The target is a SWIM-type domain-containing protein from Nocardiaceae.

Target sequence: MVSASQPAAFGSTPWGKDWVRRVEPLAVTRPNPMLPRARGLVRNDAVVVEHNEIGQFRCVVSAGKKVETVIISLPRFTATEGKSVLCVLAHHPPSGASSGDLPDEVHAELVSRKMAPVPETVDTSCTCSGRVEPCLHATAATYAISLITDQTPAIALAVRGVDVLAATASNTLPPRWRLIDSLDSAAFFG

Starting nanobody, numbered sequentially rather than by an antibody scheme: QVQLVESGGGSVQAGGSLRLSCVASGDDIRNYAVGWFRQAPGKEREGVAALLARYRFAYYADSVKGRFTVSLDNAKNTVYLQMNSLKPEDTALYYCAASEDYSAIYGYPELYAYWGQGTQVTVSA

Predicted starting complex, target first:
């Protein structure tokens, strides 16, 4: 079995499923060949995702001889929202081996408070000249992000401006669960 | 358990380029978050770049983004740090590190359990 070296599915948690739903319509009347092709690009390591700016994923997608850049932009949490997110996190201590492995209950609580990790407003652009929306490259980038957030849900919050990644079970590390107003406000406000 | 060996350090003039290699042995590097750290004399060790190797997800410190690129050669079990447009301020001892905790991608050095010996990079004015 090749379990540890090969990801099995996209959207295996609610964190990643939020992303899959953006490219897989609920009502399908005809097979969409773009979807398996996009998933193939991810499985063949053709998508590199960077998170260098709050509110944005920058994705480099190689399809054949062409390389395209996809920018996926999400609104940052407001100061009030960020405080609420930190409050939710404080009531759901980490239960996994990884400090960024957030329980599905955190996702559910955030949705119930109208602070869904993936908001309805997500802006996507691509350097390709194609007319199909979403294009192959954006679709592939979306699948790549679904896998990343399935594995490390804390990344879904980090892109929105909440840094939860330093927290661990170790009492020798500084706590990473803090209110937004204790951080550089310029880094968390869009 | 994974063992890490860095190479590719050296001396270069400002504006030049270097590529550092981090060769992993004893385990598949894709099981780890891989970080590049640096320490200049008299300064604290700081994160430079990191990669979730399995997912090709990268993070860069503000001081290096746009200039440095981290990448994986899975066949060689090797992570690279391509450093372009080097500045004297980039002079440091550079370390490759690995963590089984994938949240370490943004992380503090405390989250990394496995470290290489370091390779010196010197950038002259």
């Amino acid at each position: 079995m090749v379990s540890a070296s090969q990801p099995a599915a996209f959207g295996s948690t609610p964190w990643g499923k939020d992303w899959v739903r953006r490219v897989e319509p609920l009502a399908v009347t005809r097979p969409n060949p773009m979807l398996p092709r996009a998933r193939g690009l991810v499985r063949n390591d053709a998508v590199v995702v960077e998170h260098n700016e709050i509110g944005q994923f920058r994705c480099v997608v190689s399809a054949g001889k062409k390389v395209e850049t996809v920018i996926i932009s999400l609104p940052r949490f407001t100061a009030t929202e960020g405080k609420s997110v930190l409050c939710v996190l404080a009531h759901h201590p980490p239960s996994g081996a990884s400090s960024g492995d957030l329980p599905d209950e955190v996702h559910a609580e955030l949705v119930s408070r109208k602070m869904a990790p993936v908001p309805e407003t997500v802006d996507t652009s691509c350097t390709c000249s194609g007319r199909v929306e979403p294009c192959l490259h954006a679709t592939a980038a979306t699948y790549a992000i679904s896998l990343i957030t399935d594995q490390t849900p804390a990344i879904a919050l980090a892109v929105r401006g909440v840094d939860v990644l330093a927290a661990t079970a170790s009492n020798t590390l500084p706590p990473r669960w803090r209110l937004i107003d204790s951080l550089d406000s310029a880094a968390f406000f869009g | 358990q994974v063992q890490l060996v860095e190479s590719g350090g050296g001396s270069v003039q400002a504006g030049g380029s270097l590529r550092l290699s981090c060769v992993a042995s004893g385990d598949d590097i894709r099981n780890y978050a891989v970080g590049w750290f640096r320490q200049a004399p008299g300064k604290e060790r700081e994160g430079v770049a990191a990669l979730l190797a399995r997912y090709r997800f990268a993070y860069y410190a503000d001081s290096v983004k746009g200039r440095f690129t981290v990448s994986l050669d899975n066949a060689k079990n090797t992570v690279y740090l391509q450093m372009n447009s080097l500045k004297p301020e980039d002079t440091a001892l550079y370390y490759c590190a690995a963590s089984e905790d994938y949240s370490a991608i943004y992380g503090y050095p405390e989250l990394y359990a496995y470290w290489g010996q370091g390779t010196q990079v010197t950038v002259s004015a």

All structures and binding outcomes here are computed predictions, and none comes from an experiment.

## Step 1: Y55S

The binder's Tyr55, in CDR2, rests against target Leu147, Ile148 and Gln151 and hydrogen-bonds to Gln151. Before Y55S goes on an order sheet, does it hurt binding?

Prediction: Yes, binding suffers badly. No reliable bound arrangement emerges. Serine keeps a hydroxyl but is probably too small to cover this helical patch.

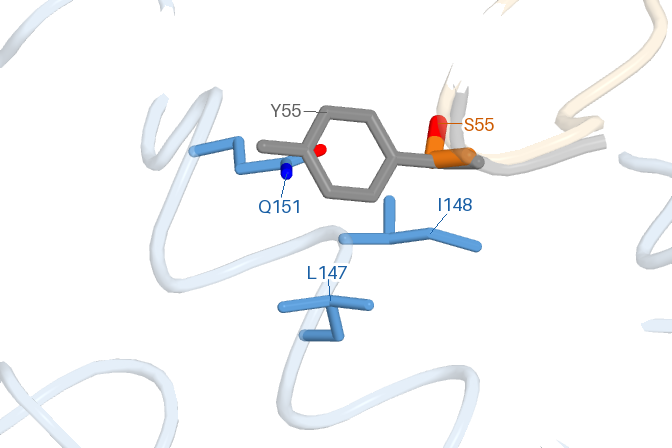
Y55S beside target Leu147, Ile148 and Gln151, with the old side chain gray, the new one orange and target residues blue. These views use one predicted model apiece and draw its polar contacts as dashes; the description keeps to bonds found in a majority of the models.

## Step 2: R56N

The binder's Arg56, in CDR2, lies against target Asp45 and Val48, forms a salt bridge with Asp45 and pairs backbones with Val49. Is the R56N variant worse at binding than the running best?

Prediction: Yes, worse. Asparagine keeps the Val48 and Val49 contacts, and binder Tyr108 gains a hydrogen bond to target Asp163. Losing arginine's close fit with Asp45 is the likely cost.

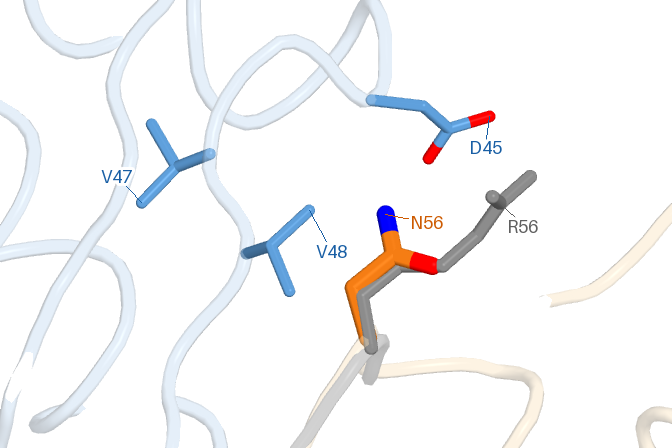
R56N with target Asp45, Val47 and Val48.

## Step 3: N31Q/D101V

The binder's Asn31, in CDR1, has no lasting target contact. Its Asp101, in CDR3, hydrogen-bonds to target Ser98 and Ser99. Frankly, is N31Q/D101V bad news for binding?

Prediction: Yes, very bad news. The complex cannot be modelled with confidence. Valine's side chain cannot form those hydrogen bonds, making it the likelier culprit, but neither replacement is tried alone.

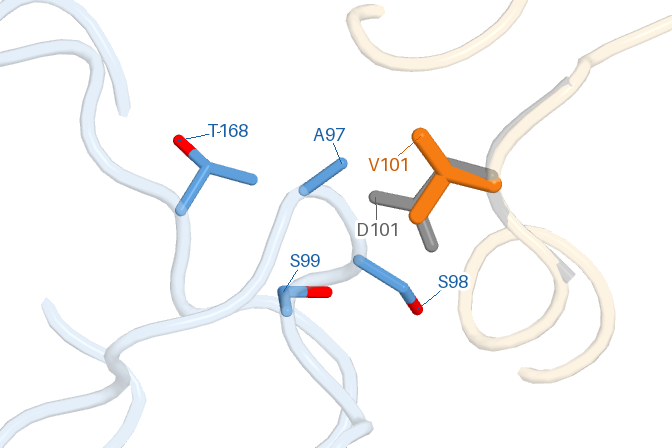
D101V laid onto the earlier design's pose, with target Ala97, Ser98, Ser99 and Thr168.

## Step 4: R56K

Lysine preserves the positive charge that binder Arg56 presents to target Asp45. Would R56K make the binder better?

Prediction: Probably not; it looks worse. The salt bridge and the contacts with target Val48 and Val49 survive, but close packing against Asp45 goes and the binder shifts. Charge alone seems insufficient, so arginine's broad, flat tip may matter.

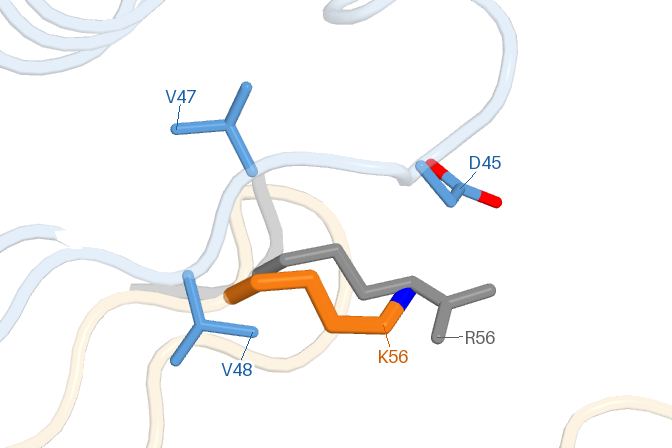
R56K with target Asp45, Val47 and Val48.

## Step 5: Y55F

Phenylalanine keeps the ring of binder Tyr55 but lacks the hydroxyl that bonds to target Gln151. Before anyone orders Y55F, does it hurt binding?

Prediction: No, it is essentially neutral, and the running best keeps tyrosine. The hydrogen bond disappears while the ring still covers target Leu147, Ile148 and Gln151. Together with Y55S, this suggests that the ring does most of the work.

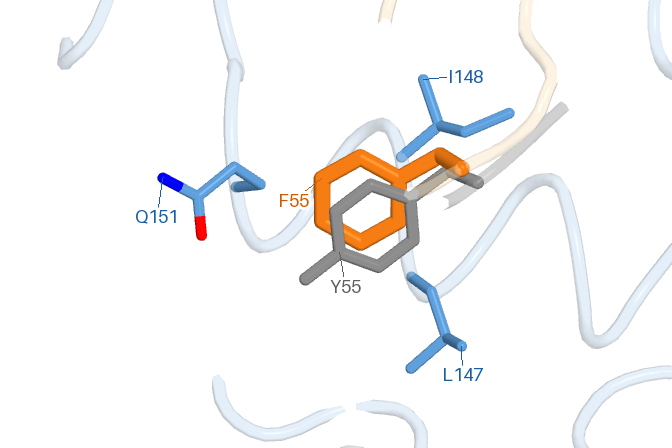
Y55F with target Leu147, Ile148 and Gln151.

## Step 6: R30Y

The binder's Arg30, in CDR1, makes no consistent contact with the target. Does the R30Y variant bind less well than the running best?

Prediction: Yes, less well. Tyrosine only grazes target Asp45, and binder Tyr108 gains a hydrogen bond to target Asp163. These contacts do not explain the decline.

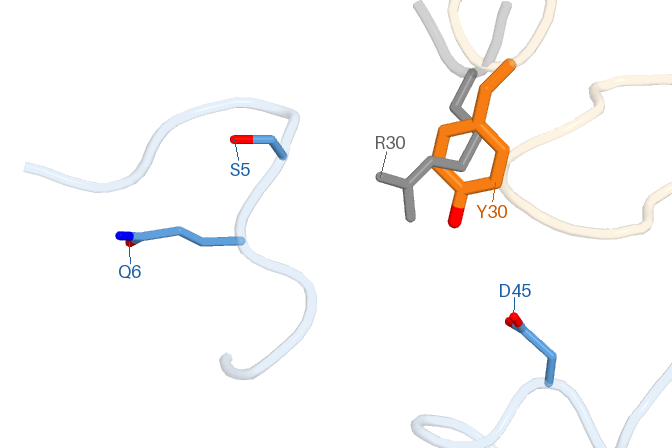
R30Y with target Ser5, Gln6 and Asp45.

## Step 7: L52T

The binder's Leu52, in CDR2, just brushes target Thr152 and Ile155. Honestly, is L52T bad news for binding?

Prediction: Yes, binding suffers severely. No dependable placement on the target is found. So light a contact hardly explains this; perhaps leucine supports the binder's own loops in a way that smaller, polar threonine cannot.

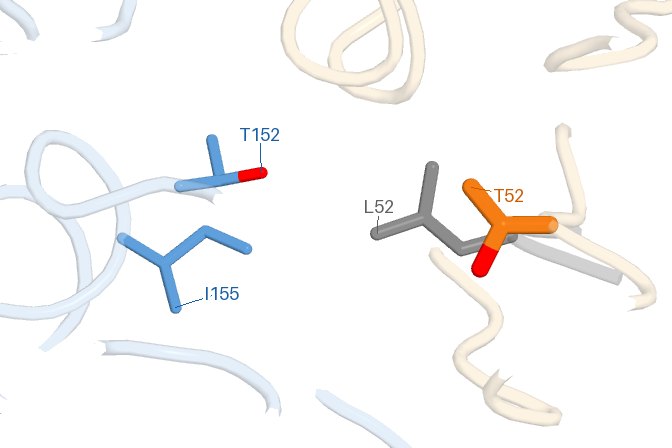
L52T with target Thr152 and Ile155.

## Step 8: R56K/Y108E

The binder's Arg56 forms its salt bridge with target Asp45, while its Tyr108, in CDR3, leans on and hydrogen-bonds to target Arg176. Would R56K/Y108E improve the binder?

Prediction: Probably not; it looks far worse. The modelled complex becomes unreliable. R56K alone costs less, so glutamate seems to add harm, perhaps by removing the ring or placing negative charge near target Asp163.

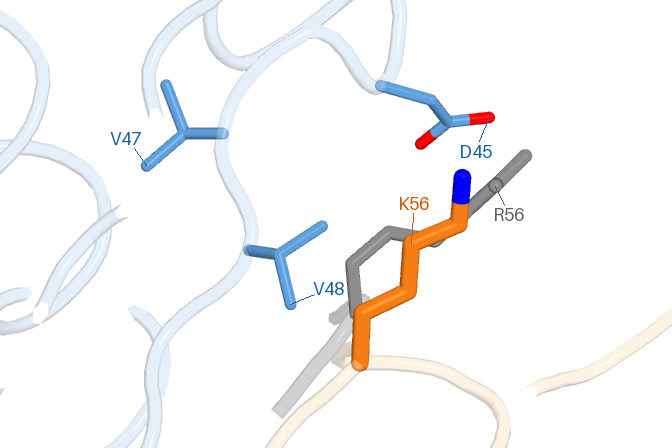
R56K with target Asp45, Val47 and Val48.

## Step 9: L52F

Here a larger, aromatic side chain replaces binder Leu52, at the fringe of target Thr152 and Ile155. Before L52F joins an order, does it hurt binding?

Prediction: Yes, heavily. Again the binder finds no trustworthy position. With threonine also faring poorly, this site appears to need a nonpolar side chain of about leucine's size.

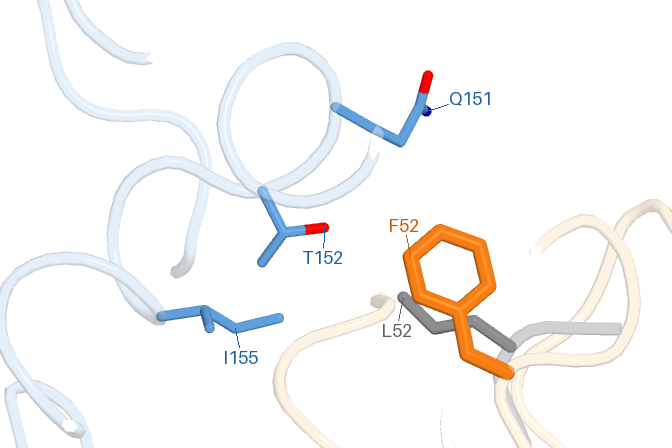
L52F with target Gln151, Thr152 and Ile155.

## Step 10: Y106F

The binder's Tyr106, in CDR3, hydrogen-bonds to target His51 and touches Ala158 and Leu165. Is the Y106F variant a weaker binder than the running best?

Prediction: No, it is better, and it becomes the running best. The binder shifts, the ring settles against target Ala154, Ile155 and Ala158, and binder Tyr108 hydrogen-bonds to target Asp163. Without its hydroxyl, the ring probably suits this nonpolar helix face better.

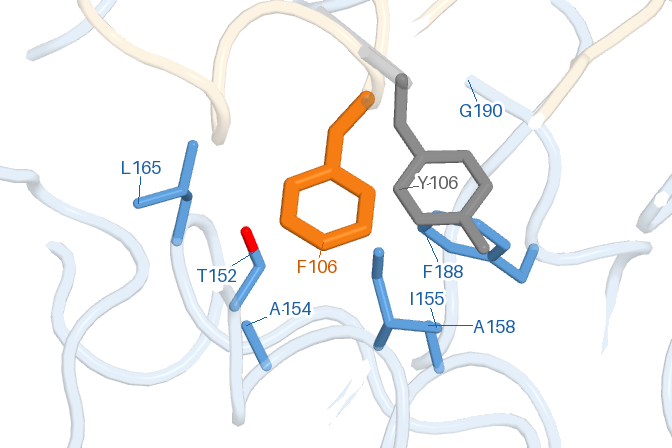
Y106F with target Ala154, Ile155, Ala158 and Leu165 among the surrounding residues.

## Step 11: Y55S/I105Y

In the running best, binder Tyr55 touches target Leu147 and hydrogen-bonds to Gln151, while binder Ile105, in CDR3, has no persistent contact. Plainly put, is Y55S/I105Y bad news for binding?

Prediction: Yes, binding falls sharply. Binder Ser55 only skims target Ile148 and Gln151, and binder Tyr105 scarcely reaches target Leu165. The complex rearranges, and binder Phe106 leaves target Ile155. As in step 1, the missing ring at position 55 is the likely cause.

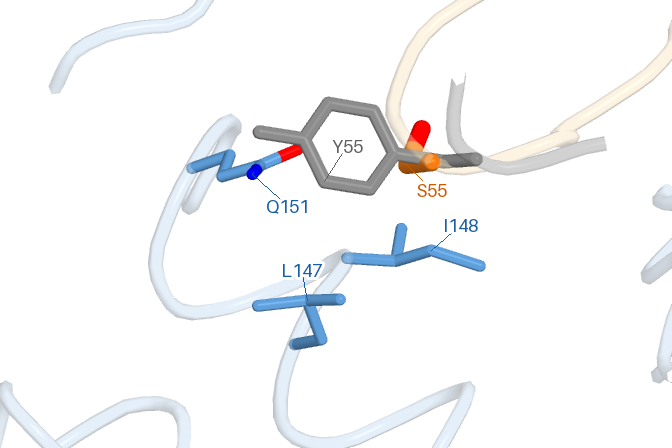
Y55S with target Leu147, Ile148 and Gln151.

## Step 12: L52I/A58L

The binder's Leu52 lightly touches target Thr152 and Ile155. Its Ala58, also in CDR2, makes backbone hydrogen bonds to target Val49 and His51. Would L52I/A58L make the binder better?

Prediction: Probably, yes, and both replacements are carried forward. Binder Leu58 keeps the backbone pairing and adds side-chain contact with target Val48 and Glu50. Binder Ile52 still grazes target Ile155, while binder Tyr55 loses its hydrogen bond. Better coverage of the target strand is a plausible reason, though the two replacements' contributions cannot be separated.

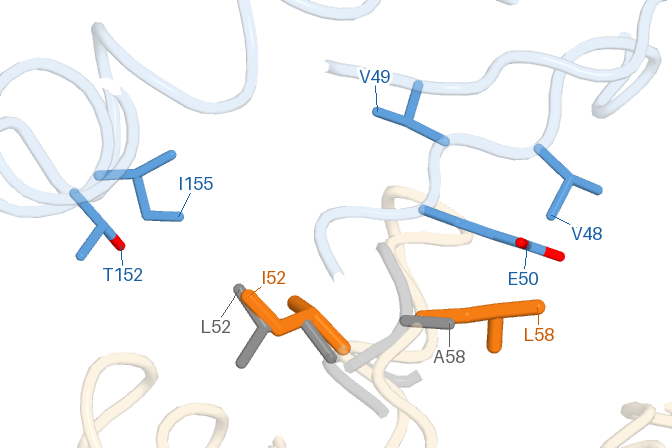
L52I/A58L with target Val48, Val49, Glu50, Thr152 and Ile155.

## Step 13: Y55V

The binder's Tyr55 now lies on target Leu147, Ile148 and Gln151 without a hydrogen bond. Before Y55V is sent for synthesis, does it hurt binding?

Prediction: Yes, a great deal. Valine still reaches target Leu147 and Ile148, but it loses Gln151 and the binder moves. Being nonpolar is apparently not enough without the reach and flat face of a ring.

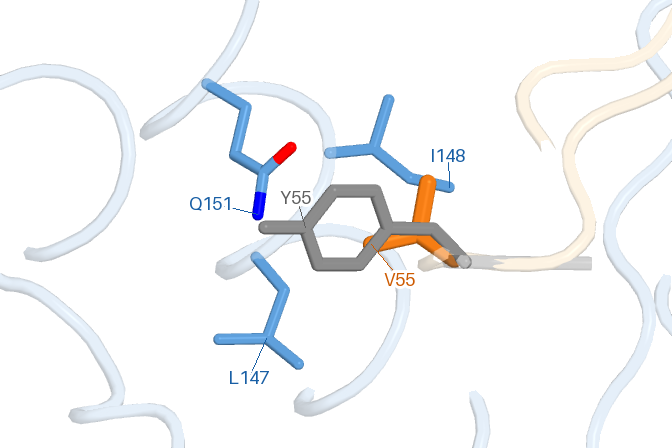
Y55V with target Leu147, Ile148 and Gln151.

## Step 14: S103I

The binder's Ser103, in CDR3, currently hydrogen-bonds to target Ser99. Is the S103I variant worse at binding than the running best?

Prediction: No, it is far better, and it takes over as the running best. Isoleucine nestles among target Gly100, Thr152, Ala154, Ile155 and Val164. As the binder adjusts, its Phe106 reaches target Val159 and its Tyr55 regains the bond to target Gln151. Isoleucine probably fills a largely nonpolar hollow that serine leaves open.

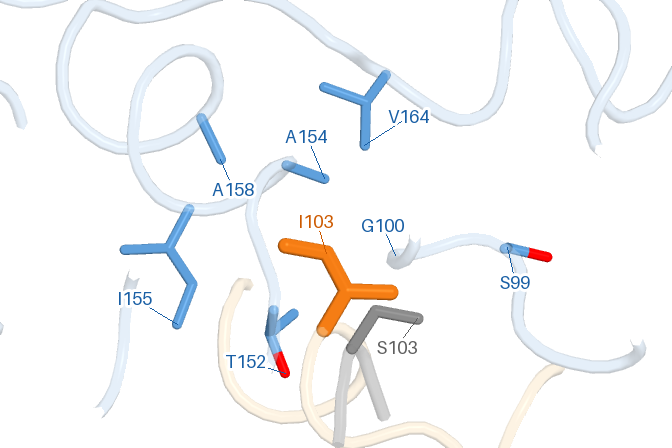
S103I with target Gly100, Thr152, Ala154, Ile155 and Val164 among the surrounding residues.

## Step 15: G107V/E110N

In CDR3, binder Gly107 sits lightly against target Ala187 and Phe188, and binder Glu110 rests on target Leu165. Candidly, is G107V/E110N bad news for binding?

Prediction: Yes, binding suffers. Valine makes no stable contact, and asparagine only brushes target Leu165. The binder shifts, and its Tyr108 loses hydrogen bonds to target Asp163 and Val164. The loop may have changed shape, but either replacement could be responsible.

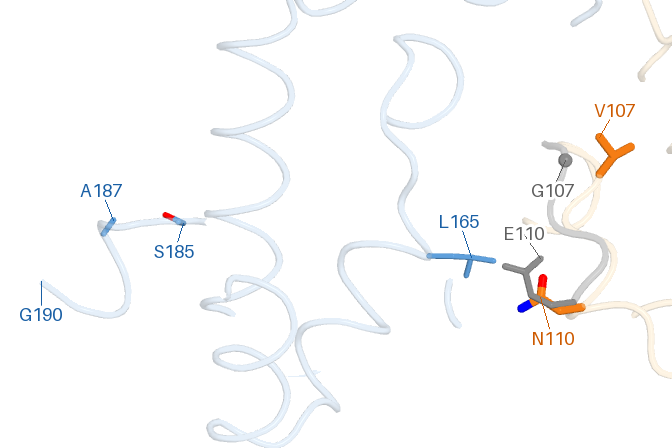
G107V/E110N with target Leu165, Ser185, Ala187 and Gly190.

## Step 16: Y55W/F106W

The binder's Tyr55 covers target Leu147, Ile148 and Gln151, and its Phe106 meets target His51, Ile155, Ala158 and Val159. Would Y55W/F106W give a better binder?

Prediction: Probably not; it looks much worse. Binder Trp55 adds target Pro7 but loses the Gln151 hydrogen bond. Binder Trp106 gains target Asp163 and Phe188 but loses Val159. Meanwhile, binder Ile103 comes away from target Thr152 and Ile155, suggesting that one or both larger rings disturb a snug fit.

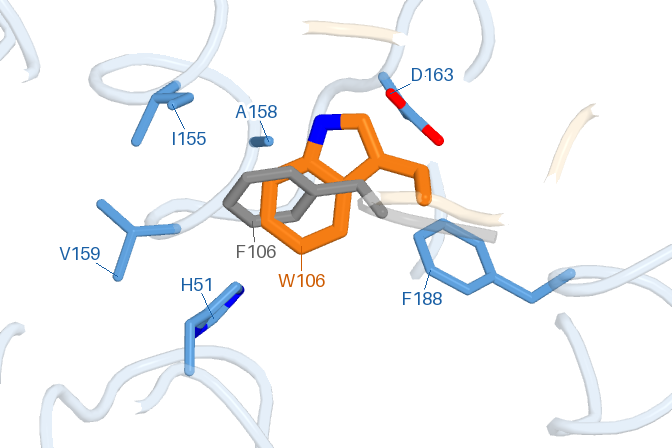
F106W with target His51, Ile155, Ala158, Val159, Asp163 and Phe188.

## Step 17: F106L/Y108W

The binder's Phe106 lies between target His51 and the Ile155–Val159 helix face. Its Tyr108 touches target Val164 and Leu165 and hydrogen-bonds to Asp163 and the Val164 backbone. Before F106L/Y108W goes on an order sheet, does it hurt binding?

Prediction: Yes, severely. Leucine only grazes target Ala158 and Leu165, while tryptophan retains just Leu165. In the shifted complex, binder Ile103 also loses target Ile155. Lost packing and lost hydrogen bonds may both contribute.

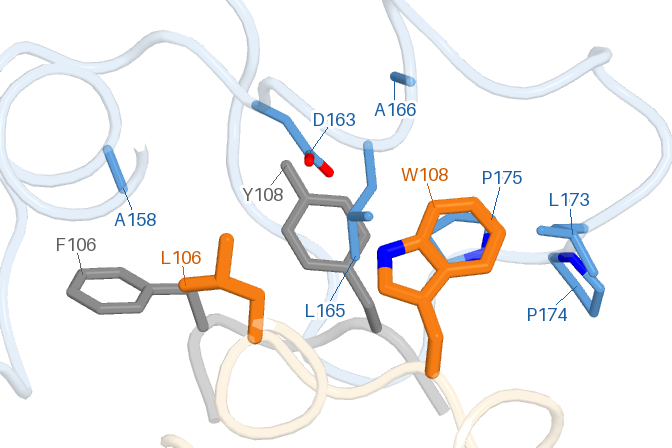
F106L/Y108W with target Ala158, Asp163, Leu165 and Ala166 among the surrounding residues.

## Step 18: G107N

The binder's Gly107 makes only glancing contact with target Ala187 and Phe188. Is the G107N variant worse at binding than the running best?

Prediction: Yes, worse. Asparagine finds no regular partner. Binder Phe57 also loses target Ile148, and binder Tyr59 loses target Asn52. Both variants that replace this glycine decline, so the loop may need its flexibility or small size.

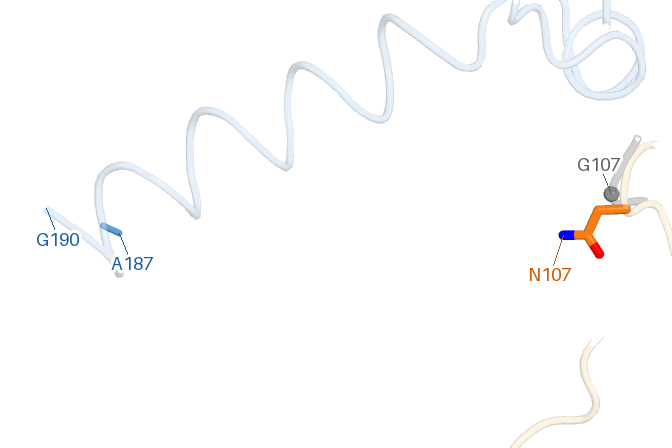
G107N with target Ala187 and Gly190.

## The resulting design

The overall best is the design from step 14, carrying L52I/A58L/S103I/Y106F. It is predicted to bind far better than the starting nanobody, with a confidently modelled interface.

Final sequence: QVQLVESGGGSVQAGGSLRLSCVASGDDIRNYAVGWFRQAPGKEREGVAALIARYRFLYYADSVKGRFTVSLDNAKNTVYLQMNSLKPEDTALYYCAASEDYIAIFGYPELYAYWGQGTQVTVSA

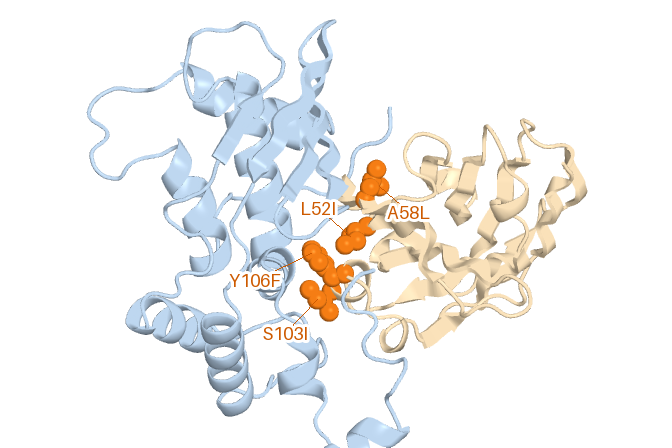
The whole final complex, with the target pale blue, the binder pale orange and the side chains that differ from the start shown as orange spheres.

## What this target wants

In CDR2, the predictions favor tyrosine or phenylalanine at binder position 55, covering target Leu147, Ile148 and Gln151, and arginine at 56, facing target Asp45. Binder residues 56 and 58 pair backbones with the target's Val49–His51 strand, while binder Phe57, never varied, bridges that strand and the helix. Leucine at binder position 58 is favored together with isoleucine at 52.

In CDR3, the predictions favor nonpolar side chains against the target's Ala154–Val159 helix face: isoleucine at binder position 103, the largest gain, and phenylalanine at 106. Around them, they support keeping binder Gly107 and, more tentatively, binder Asp101 for target Ser98 and Ser99 and binder Tyr108 for target Asp163 to Leu165.

On the binder, they argue against small side chains at 55, asparagine or lysine at 56, threonine or phenylalanine at 52, tyrosine at 30, and paired tryptophans at 55 and 106. Overall, well-fitted nonpolar packing is predicted to be worth more than the hydroxyl hydrogen bonds given up at 103 and 106.